# A minibinder at the surface of a Pseudomonas DUF6957 protein

The starting design was a 65-residue minibinder that lay across strands and adjoining loops of its target, a DUF6957 family protein from Pseudomonas. All structures and binding effects described here were computed rather than observed.

Target sequence: MGKLRRLVIEAAIIVRGWLWIDLDVTEAQRVELEKTRRQPAIIYAHTVIYDSARRWDVGDFVRTSPLYRFDEGFLFKTLNSIYVLLGDGVRKRAALETVGRIF

Starting binder: MRRRFRKYRNFEDFLRAILEELGLTPEEVEEFLSNPSSFYYEENGVRVPSPRMRRILDAFDAYFA

This is the structural model for those sequences.
């Protein structure tokens, strides 16, 4: 009974020092994202302030999975988590392969 | 998050207000936001939240979990 098609939020994570990356994706990659209604964007953040699920160590660097929905101007929602973006950040564009090298 | 956020200019101001209600000085708030790991200590090889950090976690759980 545990599987639902709707978004299942496992954690709320507060982060600082974030970098929003718009991903250059191939057509095949775009199709895969669209199957789950995700968008080709991720966040890298320097510092986890709080994680409701206690998965990330406080102070750790984090990389999100792809964006599902961005709300309120600061809620970066993935399929299973909400990342609360504190303060100012930077936004840039990069290829998906380059994102793997960055982390 | 959404219930009390409208009183503040942005989410960071809301978070700072929570921390100040818990008794953190402005310097302690800045330390927490810059270096939250400093609110933990090691016990038997495991990171353990300080009493202050436990209160912060409880407050955040009430708002976010």
């Amino acid at each position: 009974m545990g599987k639902l098609r709707r978004l299942v939020i496992e954690a709320a994570i507060i982060v600082r020092g974030w970098l929003w990356i718009d991903l250059d994706v191939t057509e095949a990659q775009r199709v895969e994202l669209e199957k789950t209604r995700r968008q080709p964007a991720i966040i890298y953040a320097h510092t986890v302030i709080y994680d409701s699920a206690r998965r990330w160590d406080v102070g750790d660097f984090v990389r999100t999975s792809p964006l599902y929905r961005f709300d309120e101007g600061f809620l970066f929602k993935t399929l299973n988590s909400i990342y609360v973006l504190l303060g100012d950040g930077v936004r840039k564009r990069a290829a998906l392969e380059t994102v793997g090298r960055i982390f | 998050m959404r219930r009390r956020f409208r009183k503040y200019r942005n989410f960071e101001d809301f978070l700072r207000a929570i921390l100040e209600e818990l008794g953190l000085t402005p310097e302690e708030v800045e330390e927490f936001l810059s270096n939250p790991s400093s609110f933990y200590y090691e016990e038997n090889g495991v990171r353990v939240p300080s009493p202050r950090m436990r209160r912060i976690l409880d407050a955040f759980d009430a708002y976010f979990a």

The binder's Phe5 rested on target Phe74. In its first helix, Phe11 covered target Ile14, Phe74, Val84 and Leu86, while Leu15 shared target Ile14 and Leu86. In its second helix, Phe32 met target Ile49, and Leu33 lay against target Arg16 with a backbone hydrogen bond. The binder's Pro36, Tyr40 and Arg47 gathered around target Val58. Its third helix presented Leu57, Phe60, Asp61 and Phe64 to target Tyr50, with Asp61 also pairing with target Arg54.

## Trial 1: Glu5, Ile47 and Val60

Glutamate in place of the binder's Phe5, isoleucine in place of Arg47 and valine in place of Phe60 brought a probable large impairment. No reliable binding pose emerged. The original residues had contacted target Phe74, the Val58 backbone and Tyr50, respectively, so the damage could not be traced to one site.

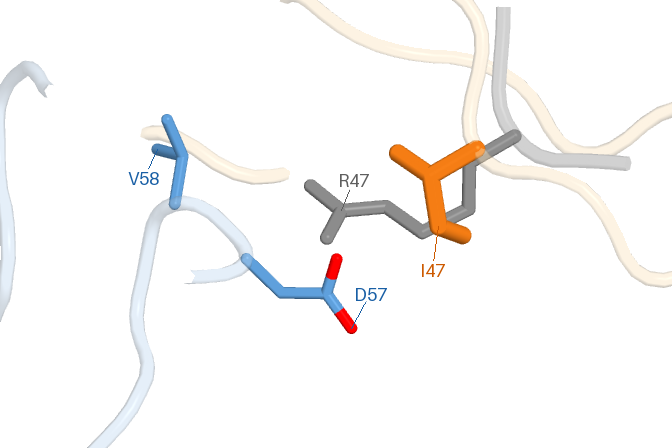
Isoleucine in place of Arg47 near target Asp57 and Val58, overlaid on the earlier pose, with the old side chain gray, the new orange and target residues blue. Only one of the repeated predictions is pictured each time, with dashes for its possible hydrogen bonds; the text follows the consensus of the predictions, so the two can differ.

## Trial 2: Pro57

With proline in place of Leu57, the complex was predicted to be far less stable. Leucine had lain against target Tyr50 and Arg54, and the variant could not be placed with confidence. Proline lacks a backbone amide hydrogen and probably disrupted the third helix.

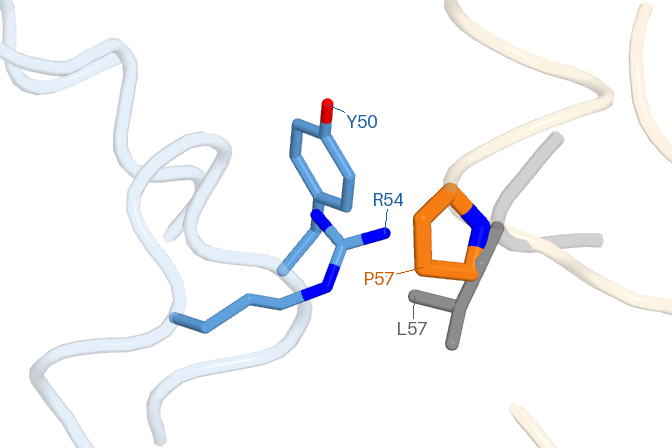
Proline in place of Leu57, overlaid on the earlier pose beside target Tyr50 and Arg54.

## Trial 3: Gln61

Here glutamine in place of Asp61 was examined. Predicted binding was greatly diminished, and the pose became uncertain. Aspartate had hydrogen-bonded to target Tyr50 and formed a salt bridge with target Arg54. The longer, neutral glutamine presumably could not reproduce that arrangement.

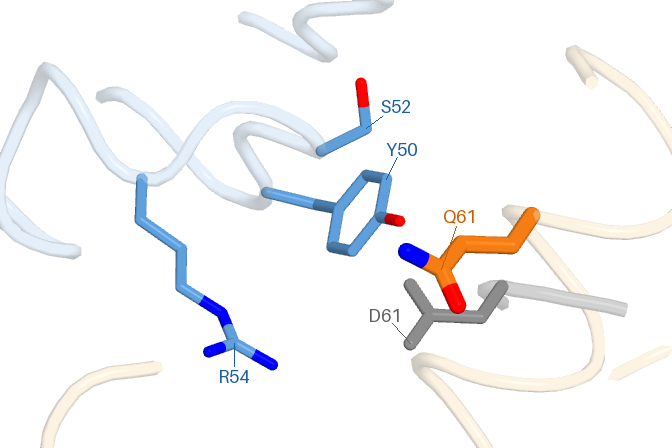
Glutamine in place of Asp61, with target Tyr50, Ser52 and Arg54.

## Trial 4: Lys47, Gln60 and His65

Lysine in place of Arg47, glutamine in place of Phe60 and histidine in place of Ala65 amounted to a probable severe impairment, with no dependable pose. Ala65 had only grazed the target. Losing arginine's hydrogen bond to target Val58, or setting a polar group against target Tyr50, might have contributed.

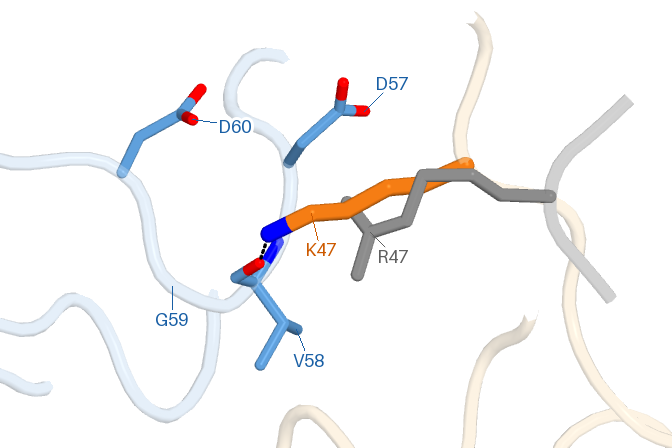
Lysine in place of Arg47, with target Asp57, Val58, Gly59 and Asp60.

## Trial 5: Arg36

With arginine in place of Pro36, the modelled complex was much less stable and had no settled arrangement. Proline had fitted against target Thr47, Ile49 and Val58, a largely nonpolar patch that seemed ill suited to a long, charged side chain.

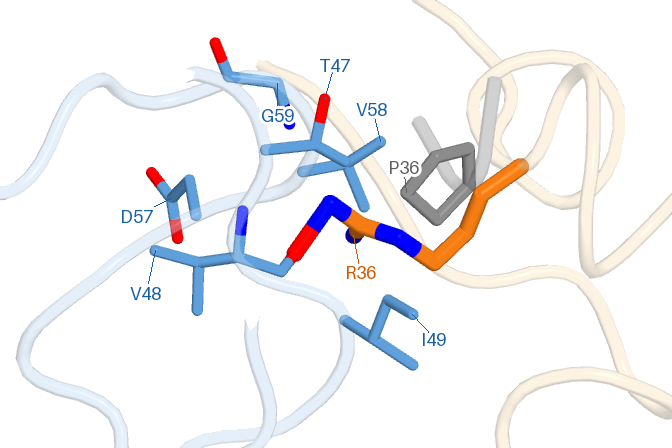
Arginine in place of Pro36, with target Thr47, Ile49 and Val58.

## Trial 6: Leu60

This trial examined leucine in place of Phe60. Predicted binding was enhanced, and the variant became the running best. Leucine kept the contact with target Tyr50 and also reached target Ile14, which the binder's Leu15 relinquished. A smaller hydrophobic side chain may have fitted between these target residues more easily than the ring.

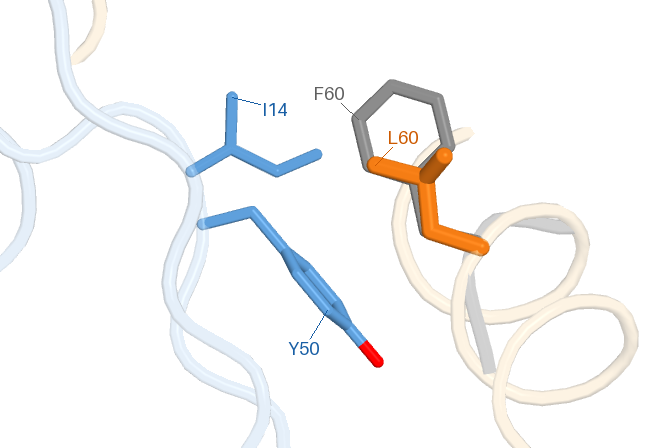
Leucine in place of Phe60, with target Ile14 and Tyr50.

## Trial 7: Val64

Valine in place of Phe64 was a probable large impairment. In the running best, the ring spanned target Ala12, Ile14, Tyr50 and Val84, of which valine reached only Tyr50. It was apparently too short to cover the hydrophobic strand surface.

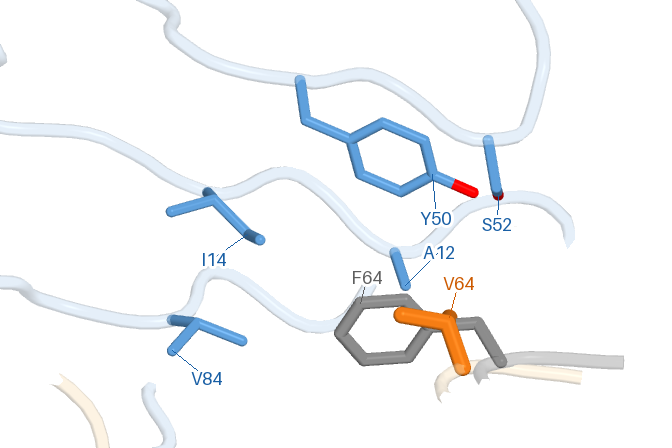
Valine in place of Phe64, with target Ala12, Ile14, Tyr50 and Val84.

## Trial 8: Phe12, Gln33 and Ala57

With phenylalanine in place of Glu12, glutamine in place of Leu33 and alanine in place of Leu57, the complex was computed to be far less stable. Glu12 had hydrogen-bonded to the backbone of target Gly87, Leu33 had engaged target Arg16, and Leu57 had met target Tyr50. No trustworthy pose remained, and the edits' effects could not be separated.

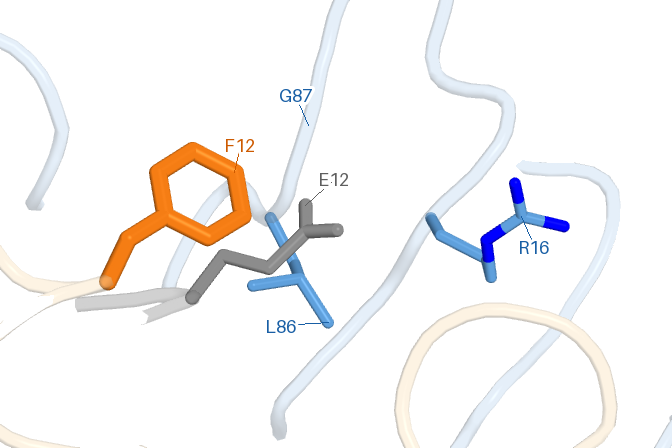
Phenylalanine in place of Glu12, with target Arg16, Leu86 and Gly87.

## Trial 9: Gln12, Lys47 and Tyr64

Glutamine in place of Glu12, lysine in place of Arg47 and tyrosine in place of Phe64 were examined together. Predicted binding fell sharply, leaving the pose unresolved. Though conservative, the edits may have disturbed hydrogen bonds to target Gly87 and Val58, or pushed a hydroxyl into the hydrophobic patch around target Ile14.

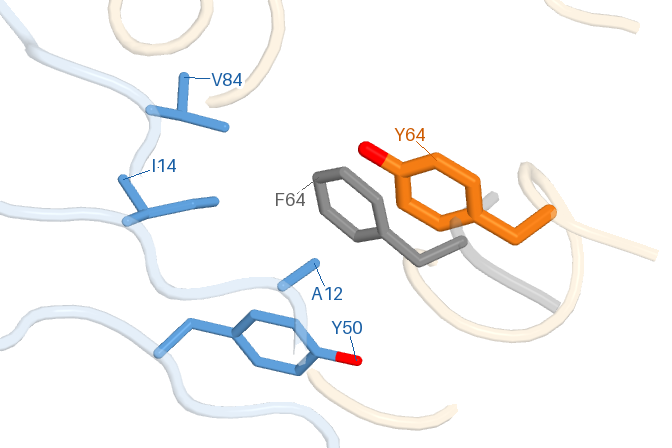
Tyrosine in place of Phe64, overlaid on the earlier pose beside target Ala12, Ile14, Tyr50 and Val84.

## Trial 10: Asp15

Aspartate in place of Leu15 brought a probable severe impairment, without a credible pose. In the running best, leucine only brushed target Ile49 and Leu86, so lost contacts hardly explained the result. A charge among nonpolar groups may have destabilized the interface or the binder's own fold.

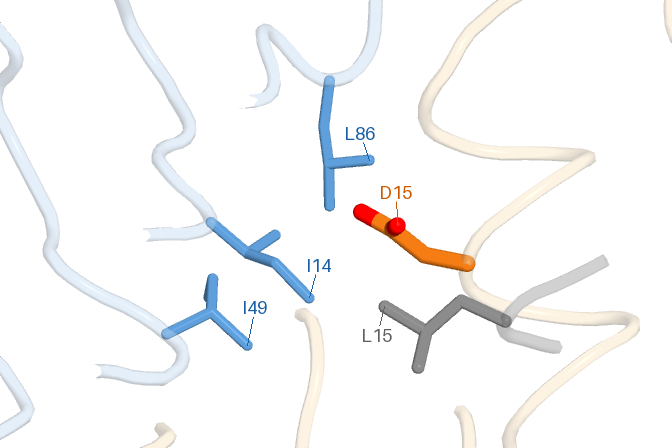
Aspartate in place of Leu15, overlaid on the earlier pose beside target Ile14, Ile49 and Leu86.

## Trial 11: Ser25, Ala37 and Glu57

With serine in place of Thr25, alanine in place of Ser37 and glutamate in place of Leu57, the complex was predicted to be more stable. All three joined Leu60 in the running best. Position 25 made no lasting target contact, and Ala37 skimmed target Val58 and Gly59, where serine had skimmed Val58. Glu57 exchanged leucine's contact with target Tyr50 for packing and a salt bridge with target Arg54. That pairing was the likeliest source of the gain, although it was never tested alone.

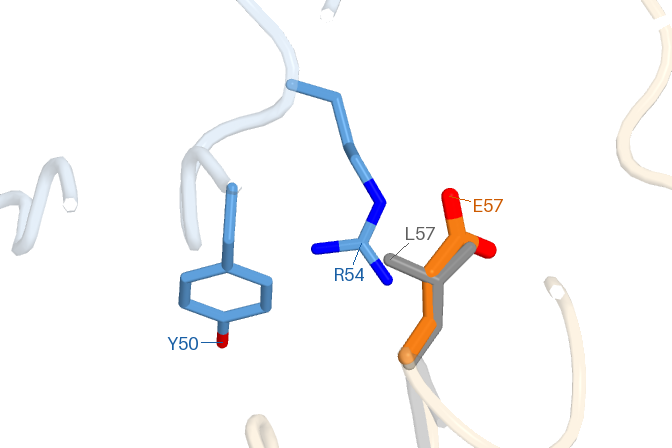
Glutamate in place of Leu57, with target Tyr50 and Arg54.

## Trial 12: Leu12, Gln36 and Val60

Here leucine in place of Glu12, glutamine in place of Pro36 and valine in place of Leu60 were examined. Expected binding was greatly diminished, and the binder found no clear seat. The edits removed the side chain bonded to target Gly87, replaced the ring against target Ile49 and shortened the reach toward target Tyr50. Any of these could have mattered.

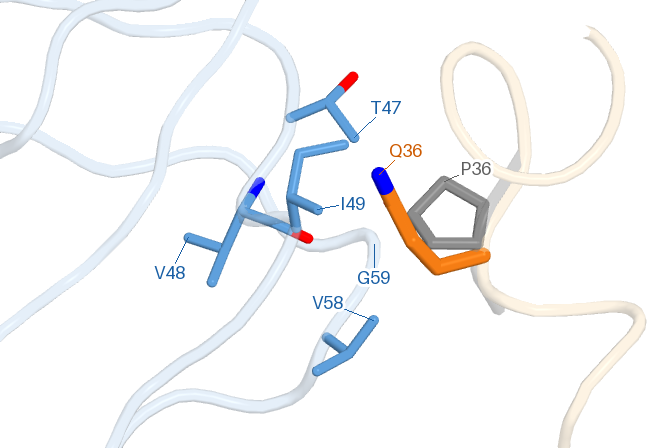
Glutamine in place of Pro36, overlaid on the earlier pose beside target Thr47, Ile49 and Val58.

## Trial 13: Gln12, Ile37 and Tyr47

Glutamine in place of Glu12, isoleucine in place of Ala37 and tyrosine in place of Arg47 made for a probable large impairment, with the pose in doubt. Arginine had lain against target Asp57 and bonded to the backbone of target Val58. Losing that hold, crowding the same loop with isoleucine or weakening the bond to target Gly87 were all possible causes.

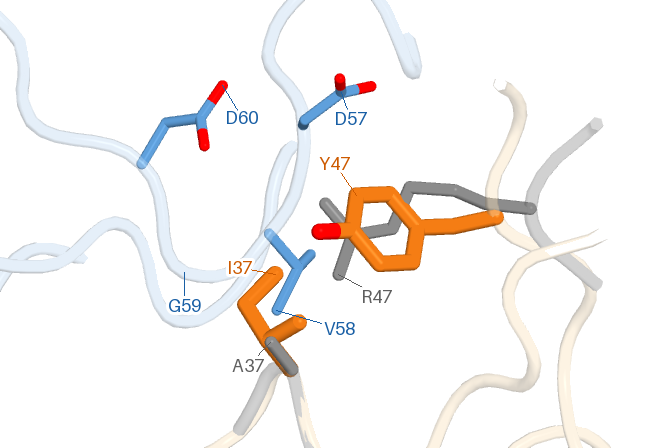
Tyrosine in place of Arg47 and isoleucine in place of Ala37, overlaid on the earlier pose beside target Asp57 through Asp60.

## Trial 14: Asp16

With aspartate in place of the binder's Arg16, the modelled complex was less stable. The arginine had sat near the target's own Arg16, so removing a like charge might have seemed helpful. Yet aspartate made no consistent target contact, and the binder's Phe11 lost its hold on target Leu86. Aspartate, a poor helix former, may have unsettled the first helix.

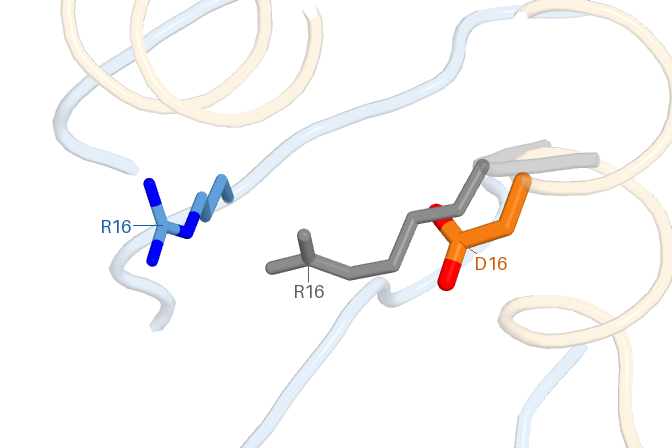
Aspartate in place of binder Arg16, with target Arg16.

## Trial 15: Gln36

Glutamine in place of Pro36, now alone, was a probable large impairment. It touched target Ile49 and hydrogen-bonded to its backbone, but gave up proline's contacts with target Thr47 and Val58. Elsewhere, the binder's Glu12 parted from target Gly87, its Arg47 left target Asp57, and the two Arg16 side chains separated. The new bond apparently could not repay this wider loosening.

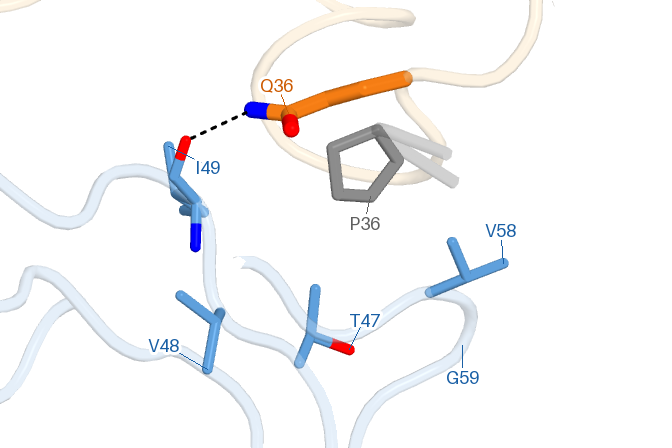
Glutamine in place of Pro36, with target Thr47, Ile49 and Val58.

## Trial 16: Lys12, His40 and Glu61

With lysine in place of Glu12, histidine in place of Tyr40 and glutamate in place of Asp61, the complex was predicted to be far less stable, and its geometry was unresolved. The original residues had engaged target Gly87, Val58, and the Tyr50 and Arg54 pair, respectively. Glu61 kept the charge but may have been too long, although either other edit could have been responsible.

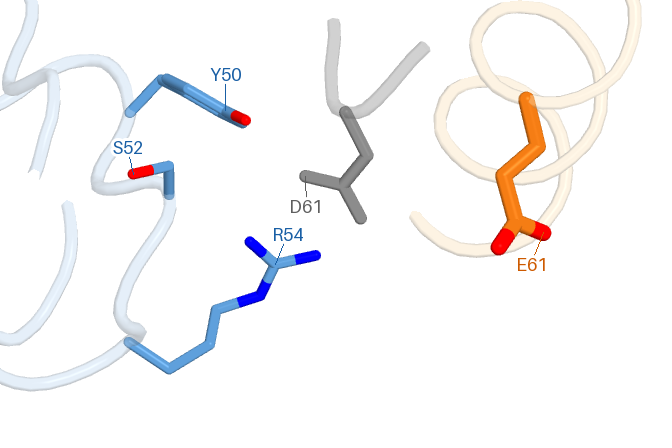
Glutamate in place of Asp61, overlaid on the earlier pose beside target Tyr50, Ser52 and Arg54.

## Trial 17: Phe15, Met32 and Ala33

This trial examined phenylalanine in place of Leu15, methionine in place of Phe32 and alanine in place of Leu33. Predicted binding was greatly diminished. Phe15 kept target Leu86 and added target Ile49, while the binder's Asp61 gained packing against target Tyr50. However, Met32 scarcely reached target Ile49, and Ala33 lost the backbone hydrogen bond to target Arg16. The second helix's losses perhaps outweighed the gains.

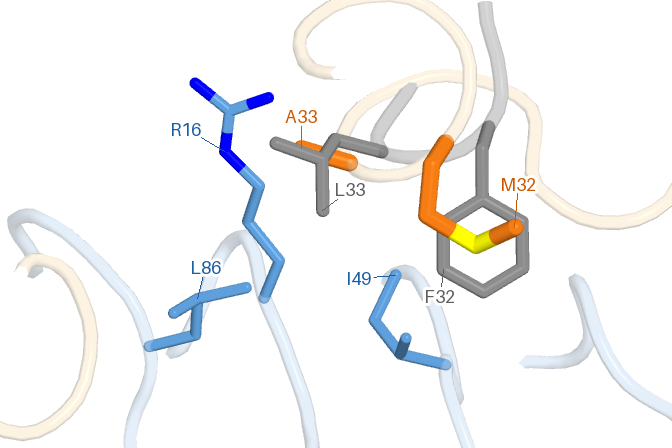
Alanine in place of Leu33 and methionine in place of Phe32, with target Arg16, Ile49 and Leu86.

## The resulting design

The best design overall came from trial 11. It carried Ser25, Ala37, Glu57 and Leu60, had a confidently modelled interface and was predicted to bind better than the starting design.

Final binder: MRRRFRKYRNFEDFLRAILEELGLSPEEVEEFLSNPASFYYEENGVRVPSPRMRRIEDALDAYFA

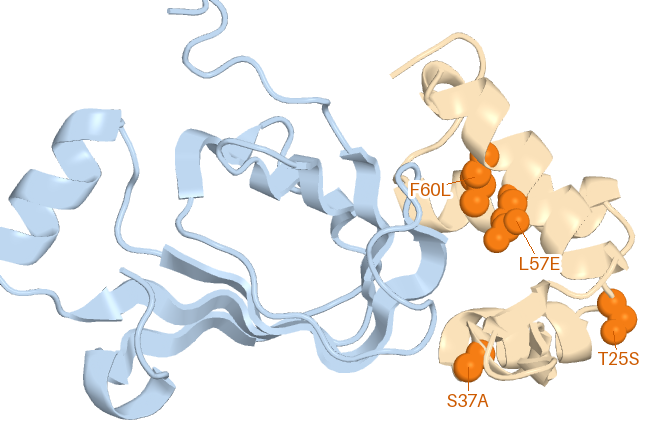
The whole final complex, with the target pale blue, the binder pale orange and side chains that differ from the start as orange spheres.

## What this target wants from a binder

The predictions favored hydrophobic cover over the target's strands around Ile14, supplied by the binder's Phe11, Leu15 and a large ring at position 64. Beside target Tyr50, they preferred leucine to phenylalanine at binder position 60. Near target Arg54 they favored acidic side chains, namely Asp61 and probably Glu57. Against target Thr47, Ile49 and Val58, they favored the compact ring of Pro36.

The best model also retained the binder's Glu12 and Arg47 as partners for target backbone, Phe32 and Leu33 along the second helix, and the rings of Phe5 and Tyr40. These were changed only alongside other edits, so their individual importance remained uncertain.

Single edits gave the clearest warnings. In the binder, the predictions disfavored proline at helical position 57, long polar side chains at 36, a neutral amide at 61, a small side chain at 64, and aspartate at 15 or, less severely, at 16.